A binder for this site faces mixed chemistry. The target, a DUF58 domain-containing protein, offers a greasy patch built largely from leucines, and beside it loops rich in arginine, with an occasional acid. A good partner must bury oily side chains in the first region and handle positive charge in the second, without forcing in more bulk than the surface can take. The binder was a 63-residue minibinder that met the target with two helices. Nothing here was tested at the bench: the structures and all effects on binding are a model's predictions.

Target sequence: MTAAALADLGPGVAPDAEHLLRLRHWVRADRAAPRAATALPGGFVVRRRGRGLEVDDIRLFAEGDDLRHLDRNATARTGEPHVRTFRDERERTLLLLVDLRPSMLWGTRRALRSAAAVEAAALAGWRALETGGRIGLLAFGVGEPVVVPARGRVRGMIAVAGGLAVAHDAALAGALGAGPWGGSPQTRSPSDEPSLAAGLRIAARLAPKGATVLLVSGFDHPGADFDEAAGLMMRRSDLAALVVVDALEARADGVVYPFLDPGGALRRGRIAAPFDRTTDPRFLALDRLAVAAAPIRAEAGPAAMVEALEALDGRR

Starting binder sequence: EEPRRYLENILRFQRELAQALEERMKETGDEDEKQRLAIQIEILKPIIDAMESELEEEDDDEE

Folding the sequences together gives this model.
Amino acid sequence: MTAAALADLGPGVAPDAEHLLRLRHWVRADRAAPRAATALPGGFVVRRRGRGLEVDDIRLFAEGDDLRHLDRNATARTGEPHVRTFRDERERTLLLLVDLRPSMLWGTRRALRSAAAVEAAALAGWRALETGGRIGLLAFGVGEPVVVPARGRVRGMIAVAGGLAVAHDAALAGALGAGPWGGSPQTRSPSDEPSLAAGLRIAARLAPKGATVLLVSGFDHPGADFDEAAGLMMRRSDLAALVVVDALEARADGVVYPFLDPGGALRRGRIAAPFDRTTDPRFLALDRLAVAAAPIRAEAGPAAMVEALEALDGRR
Amino acid sequence: EEPRRYLENILRFQRELAQALEERMKETGDEDEKQRLAIQIEILKPIIDAMESELEEEDDDEE
Repeated sequence: MTAAALADLGPGVAPDAEHLLRLRHWVRADRAAPRAATALPGGFVVRRRGRGLEVDDIRLFAEGDDLRHLDRNATARTGEPHVRTFRDERERTLLLLVDLRPSMLWGTRRALRSAAAVEAAALAGWRALETGGRIGLLAFGVGEPVVVPARGRVRGMIAVAGGLAVAHDAALAGALGAGPWGGSPQTRSPSDEPSLAAGLRIAARLAPKGATVLLVSGFDHPGADFDEAAGLMMRRSDLAALVVVDALEARADGVVYPFLDPGGALRRGRIAAPFDRTTDPRFLALDRLAVAAAPIRAEAGPAAMVEALEALDGRR
Repeated sequence: EEPRRYLENILRFQRELAQALEERMKETGDEDEKQRLAIQIEILKPIIDAMESELEEEDDDEE
């Protein structure tokens, strides 16, 4: 199946950048200003002297950054431009960590779980932008991850939407035996998907101290070291999760389905009851780790996804 | 209205995926890869079957 044929299957199979940019319309900007401290203008004695912004961390240079903040040591060490970051910038950074592994490439009603993950991530990015956030992306699967450095304003979300579309297209092509996965001797088979823990470890290296990492995944193959990886990340950054749930998981039809357990072993099980986050093992595990989480129903539209994101914010 | 079309489009992709996995399984000489591919196919086939059953029920309901 060609890329053009996949695009004809619509955004439930192959969401493009334009589709993801249009999701902005579902985000409302009626929230009050962020809880930043109020500076009293005018006749009050505000602080007698501010120290200005202090350098707290180092990140890759992105278009629109102030070259006066270039970190020459990190740039020399890596061979790529790096800038110093400041506390306010770090605390409003959202890193979208999107699972595009082969296990995400199925759905039953409106969208593949991967497509719903991409849509939910884009909506989360648009919401963060409305409060002045900087938004970055790490999309991972079998091949090379797609990384978009965190940026503010609409240019940040244009880059993220493009990265999501490119990453999702690569995931589809690779699963069908086309594109990067099929063309390189070092390209791994779709059957060799990395664990979620592997994705978390990459995100931990990319996320500035104090940033929020939002993991969007169905939580297949978390890896035996998932709890450790999450704990290490949470020492420097906040971790939250959107758990992608398909309508099939909500049916109590008595049919026995195969699934992969956390260690990758094939198991068989029955969906005995409708989906209930209070008893779902994924949510129970995230609750034990103190990771704020909310479900994303793959069959639901953008309005329901925004409601889930609002619920996630209330849990944090 | 369009819920059936979404389901048909997903099903078309998933049938292509199942076919690609089966073809890869025939071509590989790696026994570990064959086993992993077989697992992916076993996960995907019941999902395809459930969707095909859903489409049949919708056809009956539209009489």

In the starting model, helix 1 of the binder placed F13 among target residues L6, V13, L112, L172 and L176, with L17 and A20 close by. Helix 2 set I39 and I43 against the target's L260 and P258. Charge pairs framed this core: binder R36 with target D192, E42 with R268, and E54 with R109 and R251. This was the first reference; each design below was compared with the reference of its moment.

## Design 1: A20L

On binder helix 1, the mutation A20L exchanged a small side chain for a larger, greasier one. It was expected to reduce affinity, so the reference stayed as it was. A20 had rested against target L176, and L20 touched that same residue and no other. The added bulk probably found no new surface to cover, and may have crowded the helix.

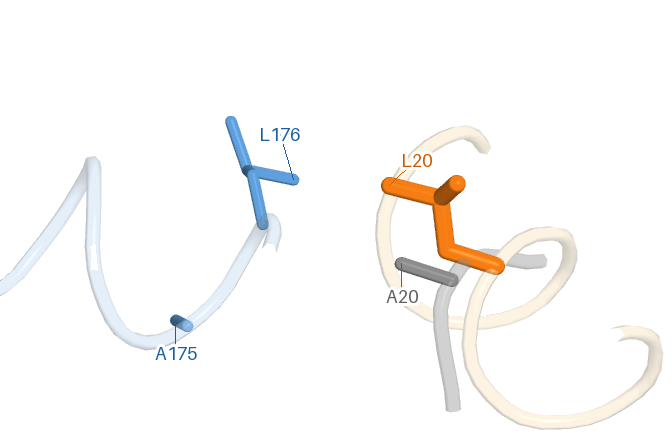
Close-up of A20L near target residues A175 and L176, with the old side chain in gray, the new one in orange and the target in blue. In every panel, a dashed line is a polar contact in that particular model; the description keeps to bonds found in a majority of the models.

## Design 2: A50F

The mutation A50F put a large aromatic ring on binder helix 2. Predicted affinity stayed about level, and the reference was kept. A50 had made only slight contact with target R251 and Y257; F50 reached T108, L248 and R251. More contact did not translate into a predicted gain, and the contacts alone do not say why.

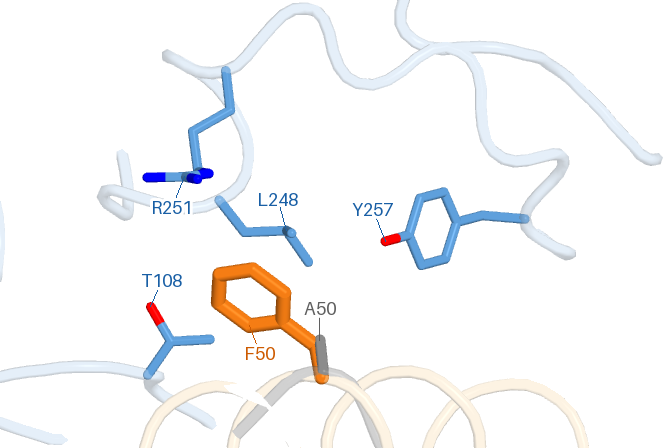
Close-up of A50F near target residues T108, L248, R251 and Y257.

## Design 3: E42D

On binder helix 2, E42D kept the negative charge but shortened the side chain. The complex was predicted to be about as stable as before, and the reference did not change. E42 had formed a salt bridge with target R268. D42 lost it and lay against P258 instead. The shorter acid probably could not reach the arginine, yet the model charged little for the loss.

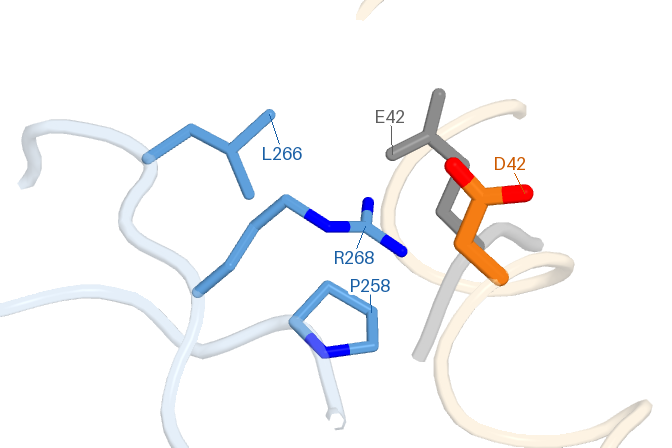
Close-up of E42D near target residues P258, L266 and R268.

## Design 4: Y6F and F13L

Two mutations on binder helix 1 were made together: Y6F removed a hydroxyl, and F13L replaced an aromatic ring with a smaller greasy chain. The pair was predicted to destabilize the complex strongly, and was not carried forward. In the reference, Y6 lay against target R110, while F13 filled the leucine-lined patch. The new model was too uncertain for its contacts to be read. Losing the ring at 13 may have weakened the core, but this design cannot separate the two mutations.

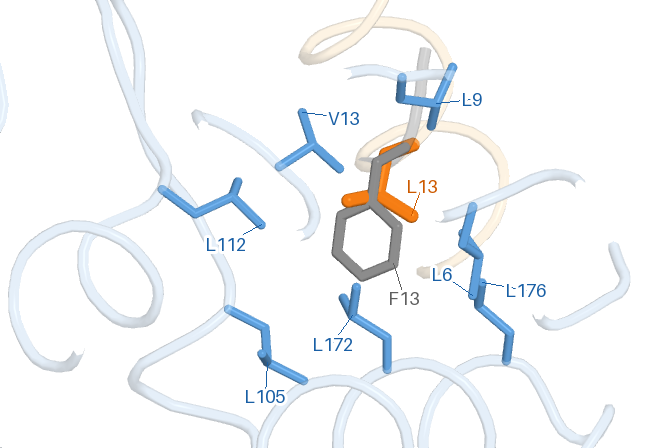
Close-up of F13L near target residues L6, L9, V13, L105, L112, L172 and L176.

## Design 5: N9V and A20Y

Here N9V and A20Y, both on binder helix 1, were combined. Predicted affinity fell sharply, and the reference stood. The side chain of N9 had hydrogen-bonded to the backbone of target L9; V9 still touched L9 but, lacking a polar group, could not keep that bond. Y20 kept the contact with L176 and added G177. On helix 2, I43 lost its contact with L260. The blame cannot be divided, although A20L had already fared poorly on its own.

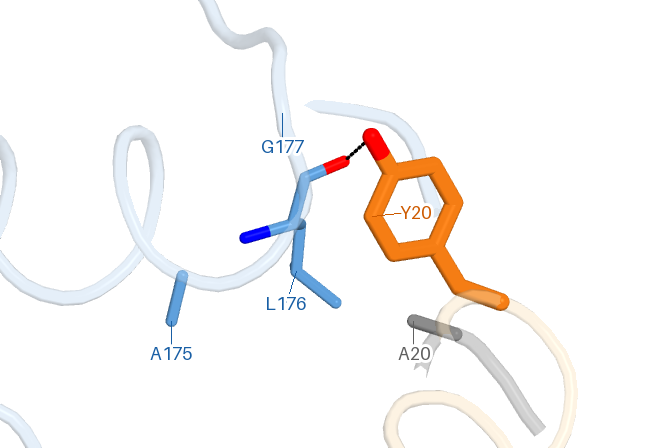
Close-up of A20Y near target residues A175, L176 and G177.

## Design 6: A20W

A20W placed the largest natural side chain at this helix 1 position. It was expected to reduce affinity, and the reference was retained. W20 held on to L176, added G177 and hydrogen-bonded to the backbone of L176. On paper that is a richer set of contacts than A20 had. Since leucine also did worse here, excess size is a likely common cause.

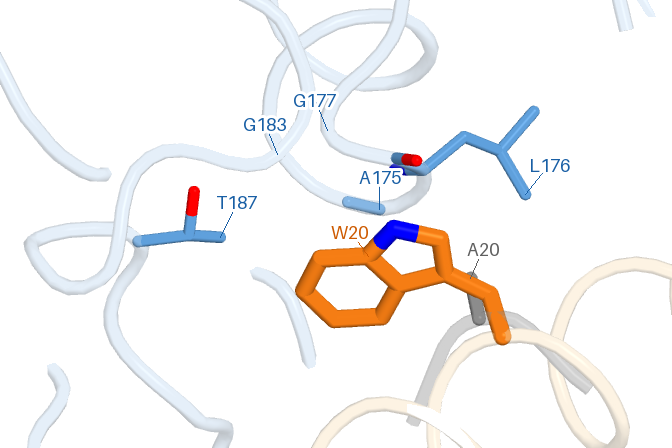
Close-up of A20W near target residues A175, L176, G177, G183 and T187.

## Design 7: L7R

Near the start of binder helix 1, L7R swapped a greasy side chain for a positively charged one. It was predicted to stabilize the complex, and became the new reference. L7 had shared a backbone-to-backbone hydrogen bond with target R109. R7 lost that bond and lay against R109, an arginine beside an arginine, while E54 gave up its salt bridge with R251. These contacts do not explain the improvement; like charges normally repel.

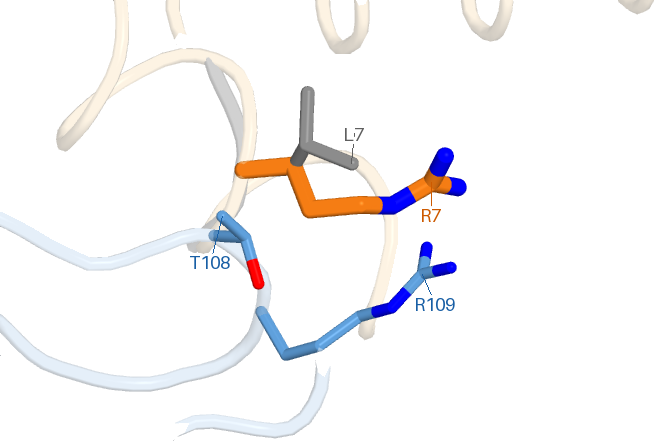
Close-up of L7R near target residues T108 and R109.

## Design 8: E33D and I43A

Two helix 2 mutations were tried on the L7R reference: E33D, which shortened an acid, and I43A, which trimmed a greasy side chain. Affinity was expected to hold about steady, so the reference remained. E33 had no lasting contact with the target, and D33 only brushed S189. I43 had touched L260; A43 touched P258. I39 also lost L260, and P46 lost Y257. This edge of the interface seemed to tolerate a smaller side chain, though only the pair was tested.

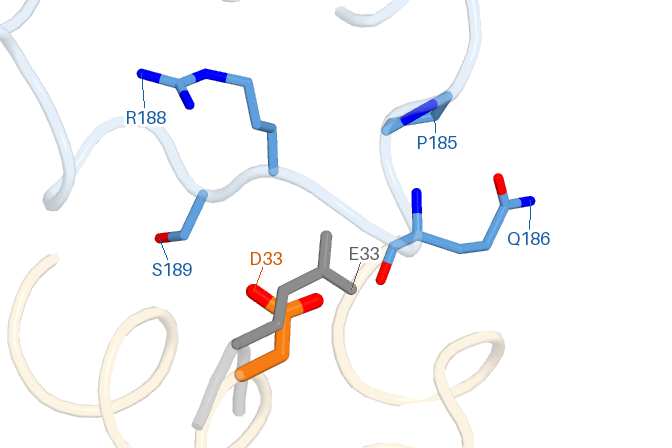
Close-up of E33D near target residues P185, Q186, R188 and S189.

## Design 9: F13W

F13W exchanged one large aromatic side chain for another at the center of helix 1. The model saw no real change in affinity, and the reference stayed put. W13 kept all five contacts of F13, added L105 and A175, and hydrogen-bonded to the backbone of L105. Elsewhere, R12 lost M1 and L17 lost L176, while I10 gained L112. Both rings are big and greasy, which probably explains why either one suited the patch.

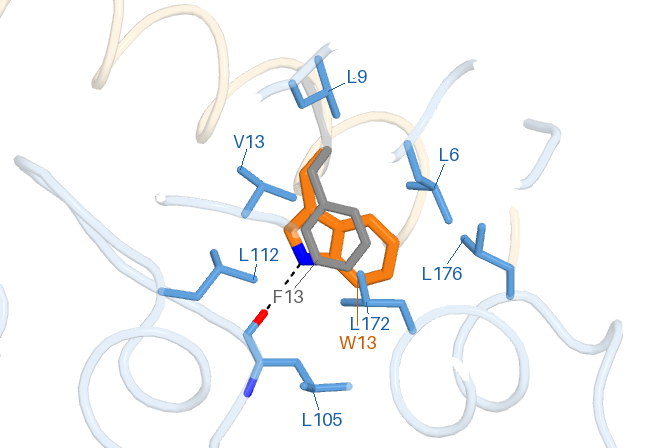
Close-up of F13W near target residues L6, L9, V13, L105, L112, L172 and L176.

## Design 10: I39M

On helix 2, I39M replaced a branched greasy side chain with a flexible one. Predicted affinity barely moved, and the reference was kept. I39 had touched target L260 and L266; M39 kept L266 and exchanged L260 for S191. The two side chains are similar in size and greasiness, a plausible reason for the tie.

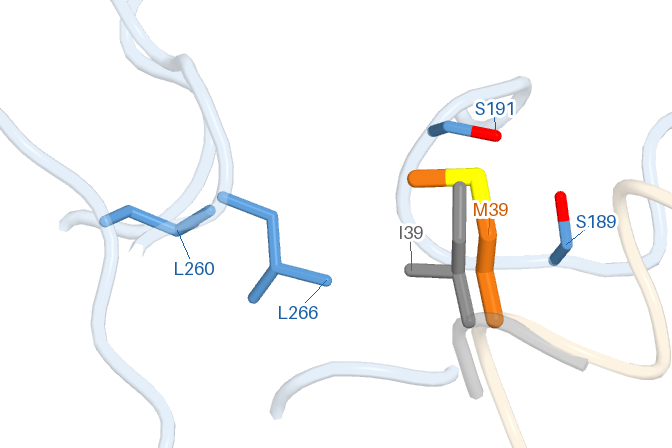
Close-up of I39M near target residues S189, S191, L260 and L266.

## Design 11: R7W

R7W returned to position 7, replacing the arginine of the reference with a bulky aromatic. It was predicted to destabilize the complex badly, and was dropped. W7 still lay against R109 and hydrogen-bonded to its backbone, and E54 recovered its salt bridge with R251. By contact alone this looked like an improvement, so the listed contacts do not account for the fall.

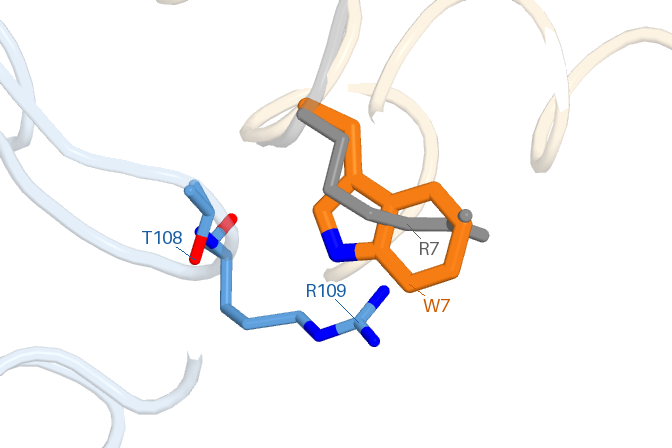
Close-up of R7W near target residues T108 and R109.

## Design 12: L37V

L37V trimmed a greasy side chain on helix 2. It was expected to make little difference to affinity, and the reference carried on. Neither L37 nor V37 had a lasting contact with the target. Other parts of the model shifted: R24 gained hydrogen bonds to the backbones of G174 and A175, and R12 lost M1. A small, greasy-for-greasy change away from direct contact would plausibly matter little.

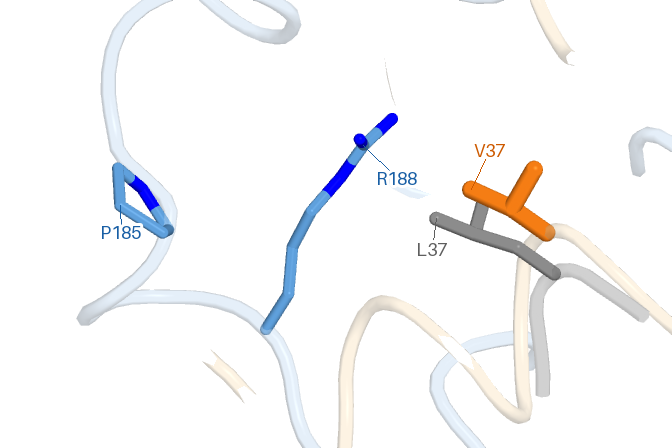
Close-up of L37V near target residues P185 and R188.

## Design 13: I10L and Q40Y

This design joined I10L on helix 1 with Q40Y on helix 2. Predicted affinity rose, and the double mutant became the new reference. I10 had touched G107, R109, R110 and A111; L10 gave up G107 but gained T108 and L112. Q40 had touched only P190, whereas Y40 reached P102, R188, S189 and P190. I39 exchanged L260 for S191. The broad ring of tyrosine may have helped by covering more surface, but the two mutations were never separated.

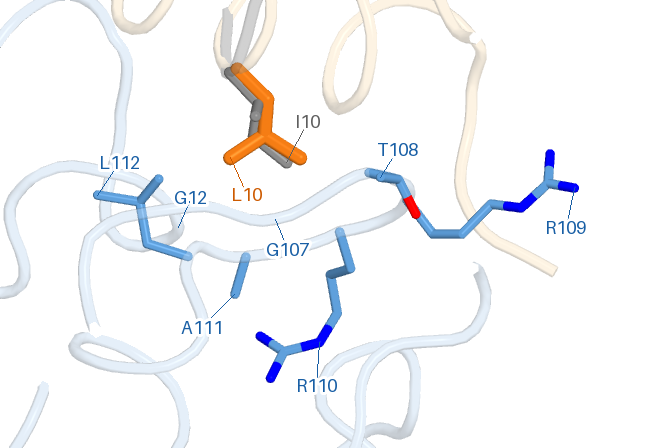
Close-up of I10L near target residues G12, G107, T108, R109, R110, A111 and L112.

## Design 14: Y6E and I43F

Y6E put an acid on helix 1, and I43F put an aromatic ring on helix 2. Together they were predicted to leave the complex about as stable as before, so the reference did not move. E6 stayed against R110, as Y6 had. F43 kept P190, lost L260, and picked up S103, W106, P258 and L266. Meanwhile A20 lost L176 and P46 lost Y257. Gains in one place may have been offset by losses in another.

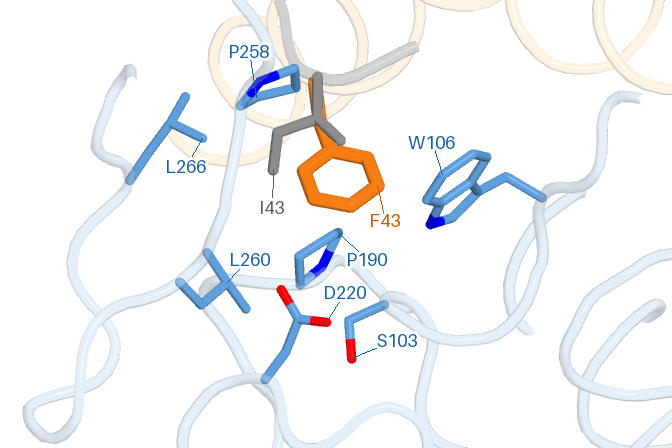
Close-up of I43F near target residues S103, W106, P190, D220, P258, L260 and L266.

## Design 15: F13W

F13W was tried again, now beside L10 and Y40. Once more affinity was expected to stay about the same, and the reference held. W13 kept the five contacts of F13 and hydrogen-bonded to the backbone of L105, while L10 gained G107. As before, one large aromatic seemed to do the work of the other.

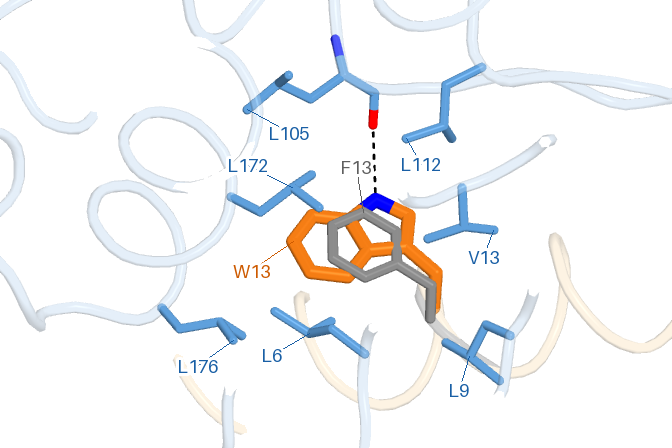
Close-up of F13W near target residues L6, L9, V13, L105, L112, L172 and L176.

## Design 16: N9Y and R36L

N9Y on helix 1 was paired with R36L on helix 2. The combination was expected to reduce affinity, and the reference was kept. Y9 still touched L9 but lost the hydrogen bond to its backbone. R36 had formed a salt bridge with target D192; L36, having no charge, could not, and met W181, G182, P190 and E193 only lightly. The loss of polar and charged partners fits the result, but the two mutations cannot be told apart.

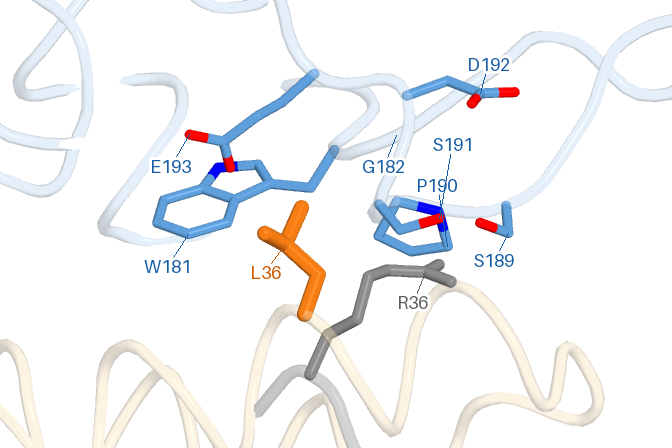
Close-up of R36L near target residues W181, G182, S189, P190, S191, D192 and E193.

## Design 17: F13W and M51I

F13W came back, this time with M51I on helix 2. Predicted affinity was again nearly unchanged, and the reference stayed in place. W13 made the same contacts as in design 15, and I51 touched T108 just as M51 had. One greasy side chain replaced another at 51, which may be why nothing shifted.

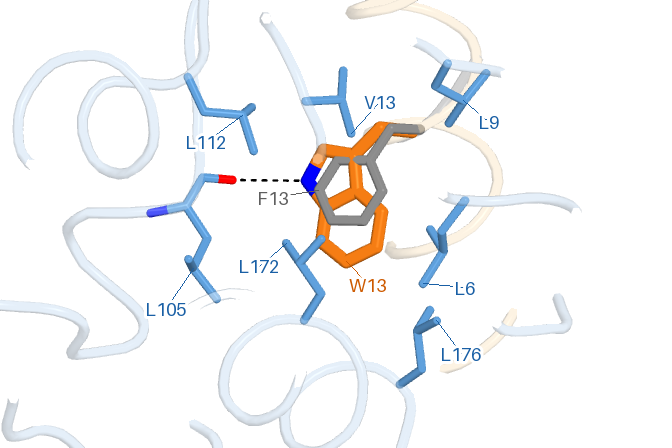
Close-up of F13W near target residues L6, L9, V13, L105, L112, L172 and L176.

## The best design and what the site wants

The best design overall was the one from design 13, which carried L7R, I10L and Q40Y. It was predicted to bind more tightly than the starting binder.

Final binder sequence: EEPRRYRENLLRFQRELAQALEERMKETGDEDEKQRLAIYIEILKPIIDAMESELEEEDDDEE

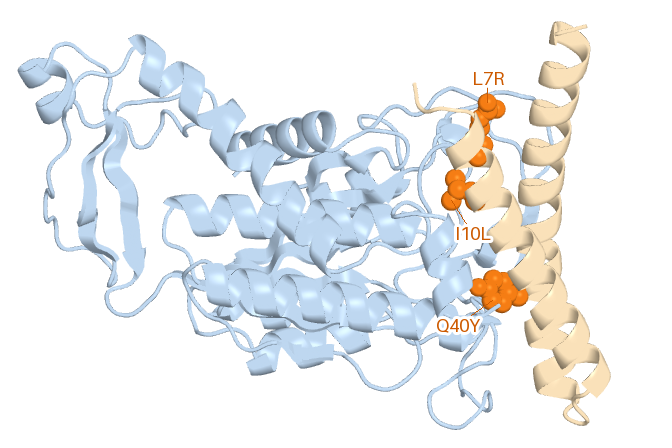
The whole final complex, with the target in pale blue, the binder in pale orange, and the side chains that differ from the start as orange spheres.

The predictions favor a large aromatic at binder position 13, facing the target's leucine patch. Phenylalanine and tryptophan were interchangeable there, while leucine appeared only in a failed pair. At position 20 they favor small alanine: leucine and tryptophan each did worse alone, and tyrosine did so in a pair.

At position 7 they favor arginine over leucine or tryptophan, for reasons the contacts leave open. Leucine at 10 and tyrosine at 40 are favored as a pair. Keeping N9, which bonds to the backbone of target L9, and R36, which pairs with D192, looks prudent, though neither was tested alone.

Helix 2 was more forgiving. Positions 39 and 51 accepted other greasy side chains, 42 accepted either acid, and 50 accepted alanine or phenylalanine. Position 43 took alanine or phenylalanine, each alongside a second mutation.

What the predictions advise against is bulk at 20 and tryptophan at 7. They also warn against judging a mutation by its number of contacts: A20W and R7W both gained hydrogen bonds and were still predicted to bind less well.